# Substitution by substitution: a minibinder for RcoM 2

The starting design is an 87-residue minibinder with two helices and two strands, and it has no well-defined position on its target. That target is the LytTR-type domain of RcoM 2, a heme-containing, CO-sensing transcriptional regulator from Paraburkholderia xenovorans.

Target sequence: IPVYRKSRVILIDLKDIVRFQGDGHYTTIVTKDERYLSNLSLADLELRLDSSVYLRVHRSHIVSLPYAVELVKLDESVNLVMDDAEQTQVPVSRSRTAQLKELLGV

Starting binder: MSEAMEEFLERLREALVERLREAVGGGKLNKLILVSYEFPDGSELTNIIKVQEENPVEVSEEKVEEISEELAERTSELFDEFIRENQ

Here is the predicted structure of the unmutated complex.
């Protein structure tokens, strides 16, 4: 049987990444055009990413601040609208709302 | 993950970052490198290698594809070597 080892290398420009979403065993990397899966946890990604650009806003979400569109206030909760293809609303934990507002200049 | 695999992944990171920088003419980079390798039993290892620097050089989509293919070939070579050394 021939030895078949398939490797793939995908270069994802950091400026193209809108957000990361954790779904248990995997993290989805979301760009404007495509989605990629990774075995790295959000905690691991948070350690590797520049926190002034990529902010963990919720236990299941890291967002790219340049892609943040607006904050939506629903009663006592805050969601962040992202500039991805679906214009996803990402929940923001209460402990992260003040930091997020400061970084966005609001 | 074993100590040998961890050391190998660090060496892989260094080799891929070096090749990427050479491919873009020594310019600064702001990229996330997603590397996957499929073992013969169908299992897959996925690792992310972050390269982030100030004032990165923009690269065309055609150049990105060329680099990705080169890095994938290099990744396969390094995994083959690692497997041989650890038999």
């Amino acid at each position: 049987i021939p030895v078949y080892r398939k490797s793939r290398v995908i270069l994802i420009d950091l400026k193209d990444i809108v957000r990361f979403q954790g779904d248990g065993h995997y993290t989805t990397i979301v760009t404007k055009d495509e989605r990629y899966l990774s075995n790295l946890s959000l905690a691991d990604l948070e350690l590797r990413l520049d926190s002034s650009v990529y902010l963990r806003v919720h236990r299941s979400h890291i967002v790219s601040l340049p892609y943040a569109v607006e904050l939506v206030k629903l009663d006592e909760s805050v969601n962040l609208v992202m500039d991805d293809a679906e214009q996803t609303q990402v929940p923001v934990s209460r402990s992260r709302t003040a930091q997020l507002k400061e970084l966005l200049g609001v | 993950m074993s100590e040998a695999m961890e050391e190998f992944l660090e060496r892989l990171r260094e080799a891929l970052v070096e090749r990427l920088r050479e491919a873009v003419g020594g310019g600064k980079l702001n990229k996330l490198i997603l590397v996957s390798y499929e073992f013969p039993d169908g299992s897959e290892l996925t690792n992310i290698i972050k390269v982030q620097e100030e004032n990165p050089v923009e690269v065309s989509e055609e150049k990105v594809e060329e680099i990705s293919e080169e890095l994938a070939e290099r990744t396969s070579e390094l995994f083959d070597e690692f497997i041989r050394e650890n038999q």

All structures and binding outcomes here are predictions, with no affinity experiments behind them. Each variant is built on the baseline, the best design so far, and compared with it.

## Y37E + V64K

Binder Y37 is in the first strand and V64 in the second helix, both without reliable contacts to begin with. Does Y37E + V64K raise predicted binding?

It does, by a wide margin. The binder settles into place, with E37 hydrogen bonding to target S7 and K64 forming a salt bridge with target D13. These polar anchors may help align the two proteins, though their separate contributions are unknown. This becomes the baseline.

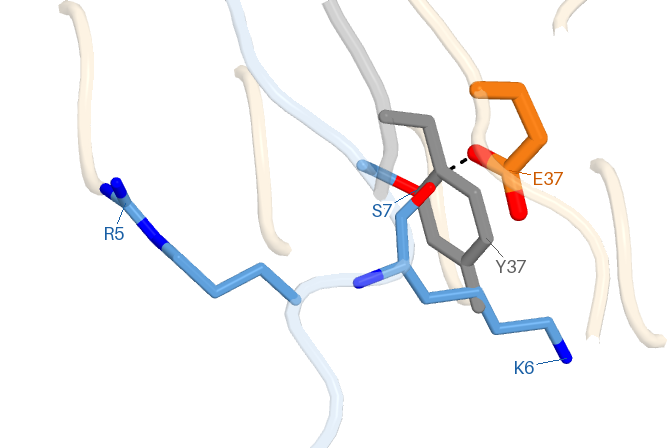
Y37E near target R5, K6 and S7, with the old side chain in gray, the new one in orange and target residues in blue. The close-ups each come from a single predicted structure, whose polar contacts are dashed; the text follows the consensus of the predictions, so the two can differ.

## S36D + D80Q

Binder S36 makes a backbone hydrogen bond with target R8, while D80, in the second helix, has no lasting contact. Is S36D + D80Q good or bad for predicted binding?

Bad, so the baseline stays. D36 keeps the backbone bond and Q80 rests against target Y4. Binder E38 gains a salt bridge with target R5 but loses its backbone bond with target K6, so frayed strand pairing may be the cost.

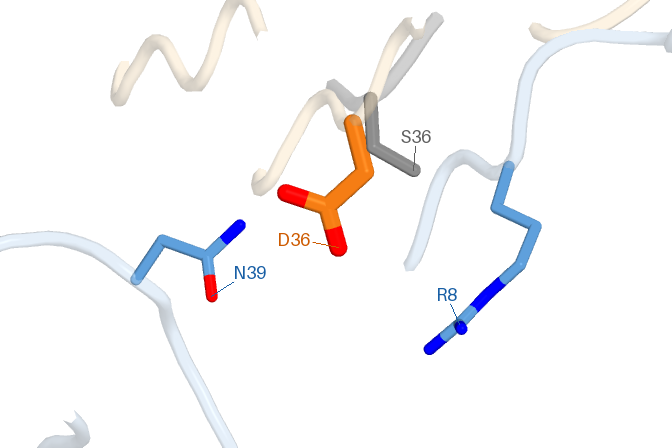
S36D with target R8 and N39.

## K31L + E38R

In the binder's first strand, K31 forms a salt bridge with target D13, and E38 pairs backbones with target K6. With K31L + E38R, would the modelled complex be more or less stable?

More stable, and both are kept. L31 touches target D13 without the salt bridge, and R38 keeps the backbone bond. The benefit may come from their neighbors: binder E37 and S76 now bond with target K6, and binder K64 lies against target L11.

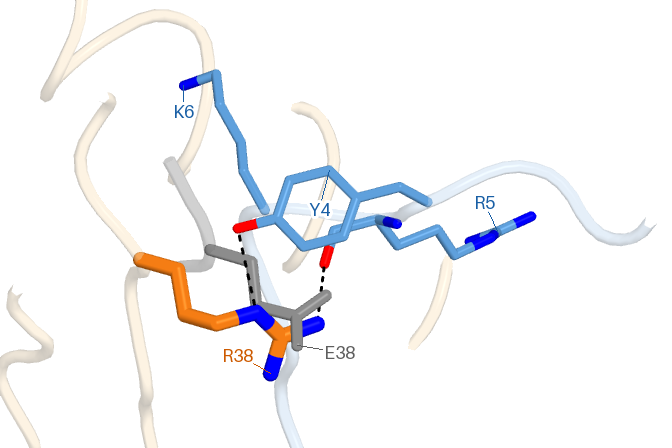
E38R alongside target Y4, R5 and K6.

## L34A + S68G

Binder L34 pairs backbones with target I10 and touches target I10 and S38. From the second helix, S68 hydrogen bonds to the backbone of target V9. What is the predicted effect of L34A + S68G?

Decline, and the pair is dropped. A34 retains only the backbone bond, G68 hardly reaches the target, and binder E37 and S76 lose their side-chain bonds to target K6. Glycine has no hydroxyl and tends to loosen helices, making it a plausible culprit.

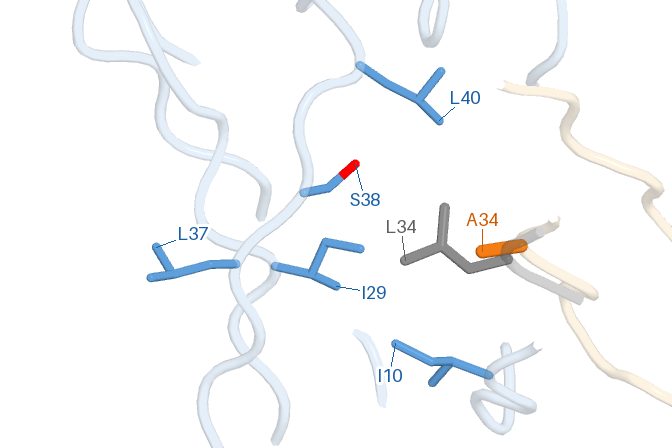
L34A among target I10, I29, L37, S38 and L40.

## N30M + S76E

Binder N30 lies against target L14 and pairs with its backbone. S76, in the second helix, hydrogen bonds to target K6 and S7. Is N30M + S76E expected to make a better binder?

No, a far worse one, with no dependable placement on the target. Both new side chains are longer and may fit poorly where short polar ones sat, but there are no contacts to check. The baseline holds.

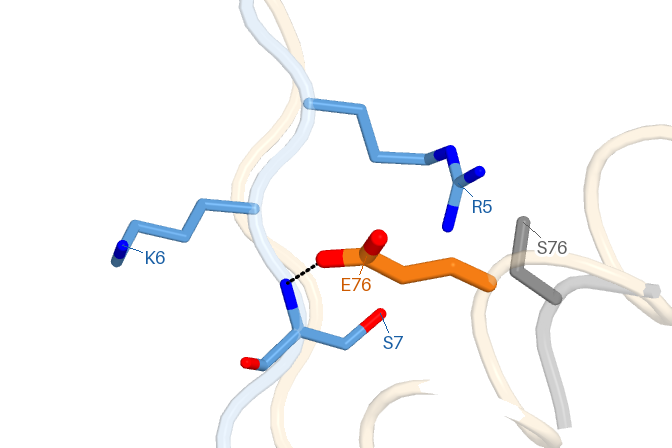
S76E near target R5, K6 and S7.

## I33K + A72V

Binder I33, in the first strand, rests on target L11, and A72, in the second helix, on target R8. Does I33K + A72V raise computed binding?

It doesn't; it lowers it sharply, and the binder loses its defined position. Lysine brings a charge to a nonpolar contact, while branched valine suits helices less well than alanine. Either could be responsible, and neither is kept.

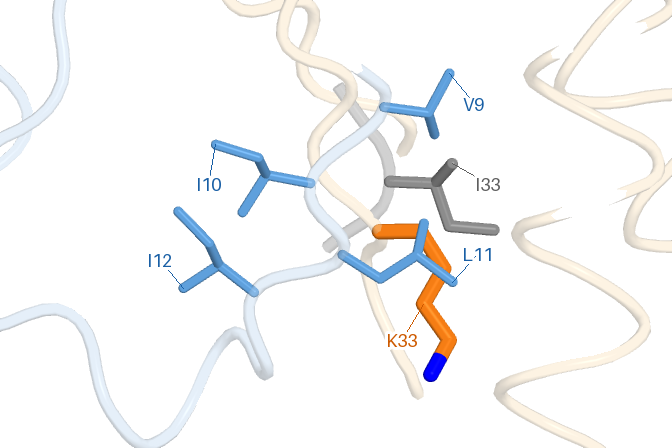
I33K with target V9, I10, L11 and I12.

## L34A + T75N

Binder L34 still touches target I10 and S38, and T75, in the second helix, sits against target S7. Good or bad for predicted binding: L34A + T75N?

Very bad. No clear docking arrangement survives, and the baseline stays. Asparagine lacks threonine's methyl group and may nestle less well against the target, though this variant cannot separate that from the shortening at binder position 34.

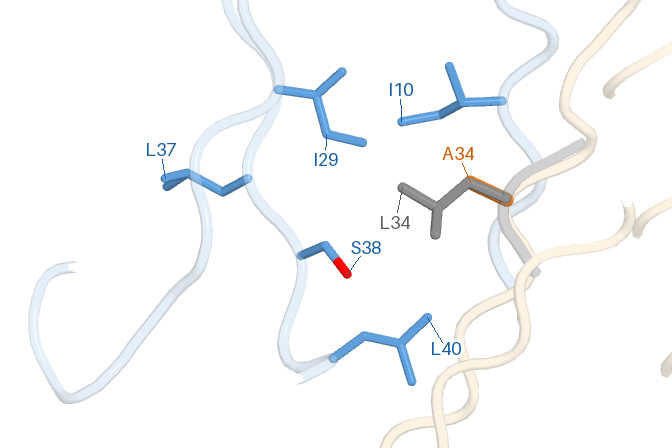
L34A beside target I10, I29, L37, S38 and L40.

## E18K + L34I + R38E

E18, in the binder's first helix, makes no regular contact. Binder L34 and R38 pair backbones with target I10 and K6. Would E18K + L34I + R38E make the modelled complex more or less stable?

About equally stable, so nothing is carried forward. K18 stays clear of the target, both backbone bonds persist, and binder E37 switches its salt bridge from target K6 to R5. Backbone pairing needs no particular charge, which may explain why position 38 tolerates the reversal.

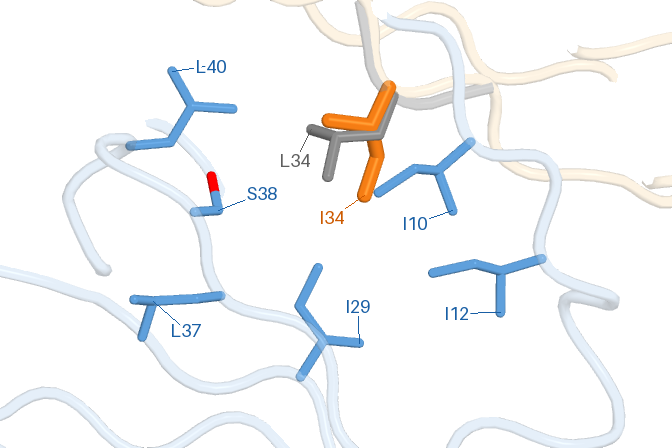
L34I surrounded by target I10, I12, I29, L37, S38 and L40.

## I48P + S76D

Binder I48, in the second strand, touches target L40 and L45, while S76 bonds to target K6 and S7. What verdict describes the predicted result of I48P + S76D?

Improvement, giving a new baseline. P48 lies against target L40 and R48, and D76 hydrogen bonds to both the backbone and side chain of target S7. Aspartate is shorter than the glutamate tried earlier and may fit this positively charged turn better, though proline could also contribute.

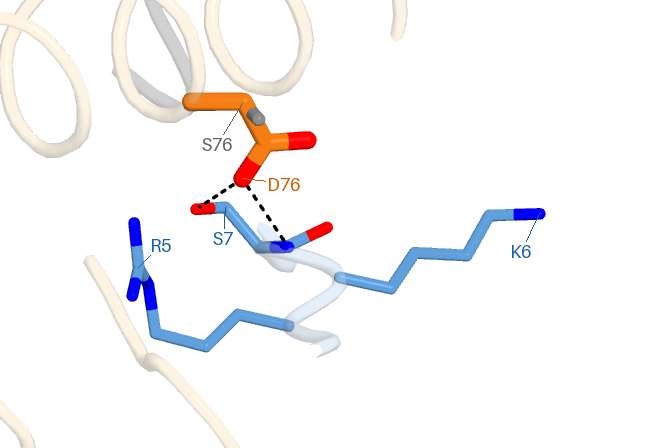
S76D next to target R5, K6 and S7.

## S36E + T46P

Binder S36 pairs backbones with target R8. T46, in the second strand, hydrogen bonds to target N39 and touches target L40. Does S36E + T46P make a better binder in the model?

No, a much worse one, and it is discarded. E36 gains a salt bridge with target R8, but P46 only grazes the target, and binder E44 loses its backbone bond to target N39. Proline cannot donate a hydrogen bond and probably disrupts this stretch of strand.

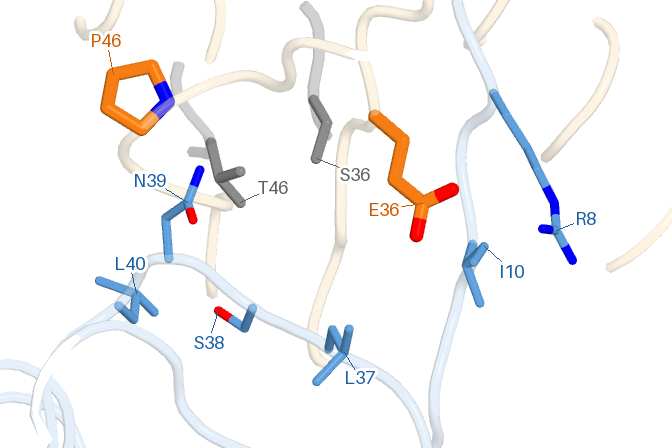
S36E and T46P with target R8, I10, L37, S38, N39 and L40.

## N47H + K50V

In the binder's second strand, N47 has no consistent partner, and K50 lies against target L14 and R48. Does N47H + K50V raise predicted binding?

It does, and both join the baseline. H47 just brushes the target, V50 contacts target R48 and L49, and binder T46 gains a backbone bond to target N39. Valine suits strands and removes a positive charge beside an arginine, so it is the likelier contributor.

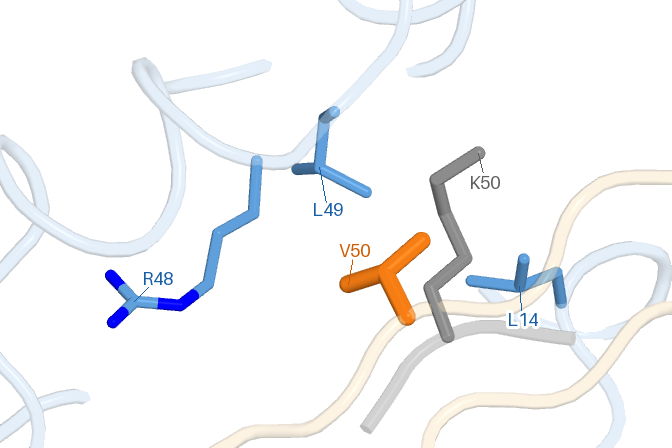
K50V by target L14, R48 and L49.

## L32E + E37Q + D76Q

Binder L32 sits among target I12, L14 and I17. Binder E37 touches target K6, and both it and D76 hydrogen bond to target S7. Is L32E + E37Q + D76Q good or bad for computed binding?

Very bad, so the baseline stands. Both glutamines still bond to target S7, but E32 keeps only its backbone bond with target I12. Putting a charge in this hydrophobic patch is the likeliest cause, perhaps compounded by the longer side chain at binder position 76.

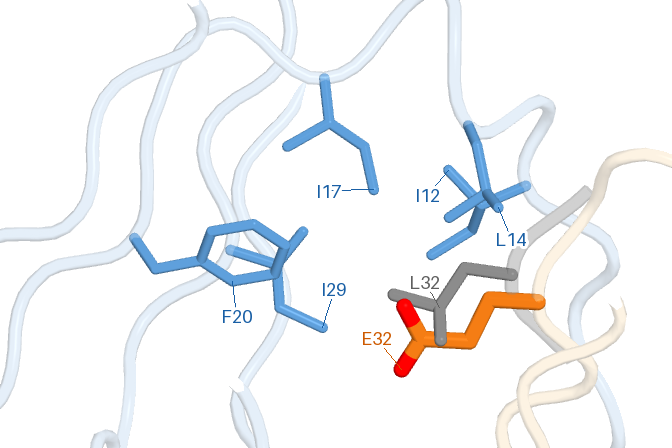
L32E facing target I12, L14, I17, F20 and I29.

## L34A + E37Y + Q52R

Binder L34 now touches target I12 and I29, and E37 contacts target K6 and S7. Q52, in the second strand, rests on target L14 and bonds to the backbone of target D50. With L34A + E37Y + Q52R, is the predicted complex more or less stable?

More stable, and all three are kept. A34 retains its backbone bond, the restored Y37 lies against target K6 and S7, and R52 forms a salt bridge with target D50. Binder T46 and P48 also gain contacts with target N39 and D44. Alanine is evidently acceptable here, which suggests that its earlier setbacks came from its partners or a different baseline.

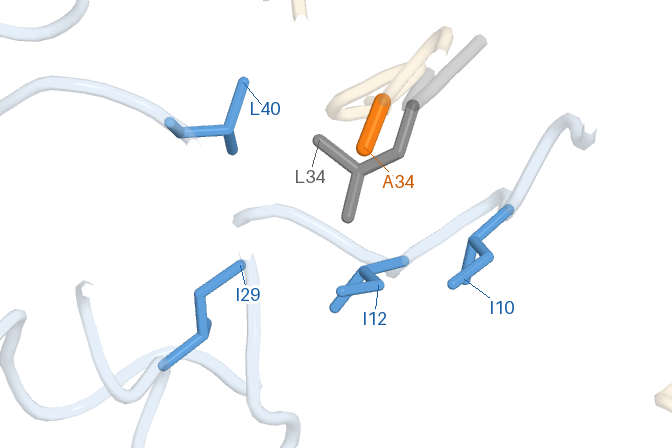
L34A with target I10, I12, I29 and L40.

## N30D + R52Q

Binder N30 and R52 both touch target L14, and R52 forms a salt bridge with target D50. What is the expected effect of N30D + R52Q on binding?

None, and the baseline is unchanged. D30 adds a hydrogen bond to the backbone of target K15, while Q52 gives up the salt bridge. The two may cancel, or these polar contacts may simply matter little.

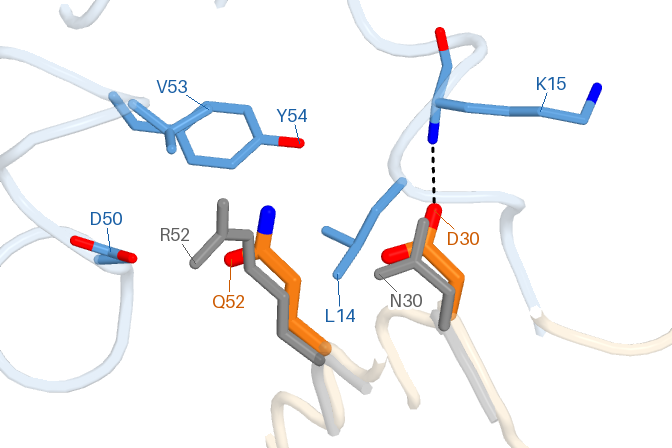
N30D and R52Q around target L14, K15, D50, V53 and Y54.

## Y37R + L71V

Binder Y37 lies against target K6 and S7, and L71, in the second helix, against target V9. Is Y37R + L71V predicted to make a better binder?

No, it is about the same, and it is not adopted. Both positions keep their contacts, although R37 puts a positive charge near target K6. Position 37 seems permissive, and valine apparently preserves enough nonpolar contact at 71.

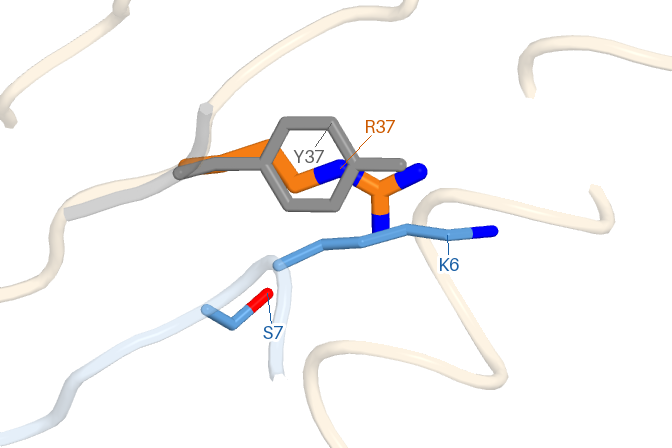
Y37R beside target K6 and S7.

## R38H + V50L

Binder R38 pairs backbones with target K6, and V50 touches target R48 and L49. Does R38H + V50L raise modelled binding?

It doesn't; it lowers it greatly, and the baseline stays. H38 keeps the backbone bond, and L50 even adds contact with target L14. The contacts do not explain the drop.

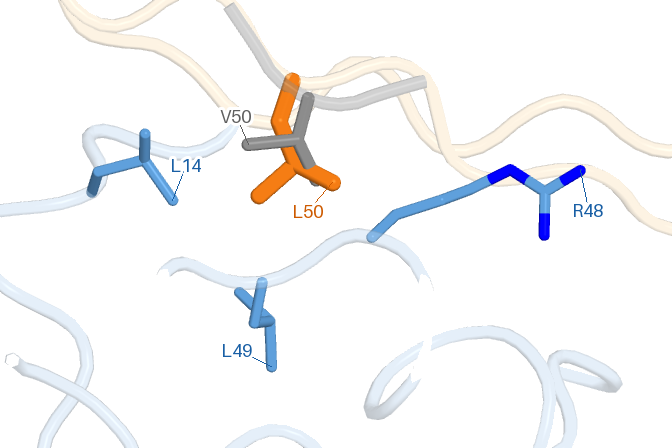
V50L near target L14, R48 and L49.

## The best design

The best design is the baseline reached with L34A + E37Y + Q52R. It has a well-defined modelled interface and is predicted to bind far better than the start. Binder position 37 is back to its original tyrosine, so glutamate there is not needed to hold the interface.

Final binder: MSEAMEEFLERLREALVERLREAVGGGKLNLLIAVSYRFPDGSELTHPIVVREENPVEVSEEKKEEISEELAERTDELFDEFIRENQ

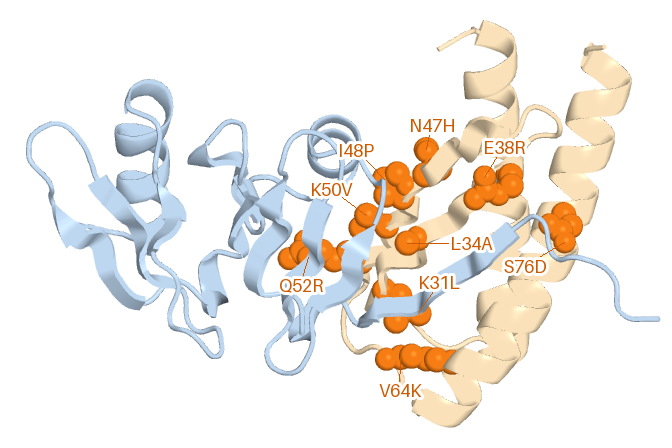
The final complex, with the target in pale blue, the binder in pale orange and side chains that differ from the start as orange spheres.

## What this target wants

The predictions favor a binder that pairs a strand with the target's K6 to L14 stretch, through backbone bonds from binder positions 30, 32, 34, 36 and 38. Hydrophobic side chains suit binder 32, facing target I17 and F20, and binder 33, against target L11. Position 34 can be as small as alanine, and 37 accepts glutamate, tyrosine or arginine.

The binder's second helix runs along the same stretch. Here the favored design has K64 opposite target D13, nonpolar side chains at 67 and 71 for target L11 and V9, and S68 bonding to the target backbone. Compact A72, T75 and D76 surround target S7.

The binder's second strand does best with T46 at target N39 and with compact, nonpolar P48 and V50 against target L40, L45, R48 and L49. The salt bridge from binder R52 to target D50 looks optional.

The predictions argue against charges at binder 32 or 33, acids at 36, proline at 46, glycine at 68, valine at 72, asparagine at 75 and long side chains at 30 or 76. They also disfavor histidine at 38 together with leucine at 50. Every substitution was tried in combination, so these warnings identify suspects rather than proven causes.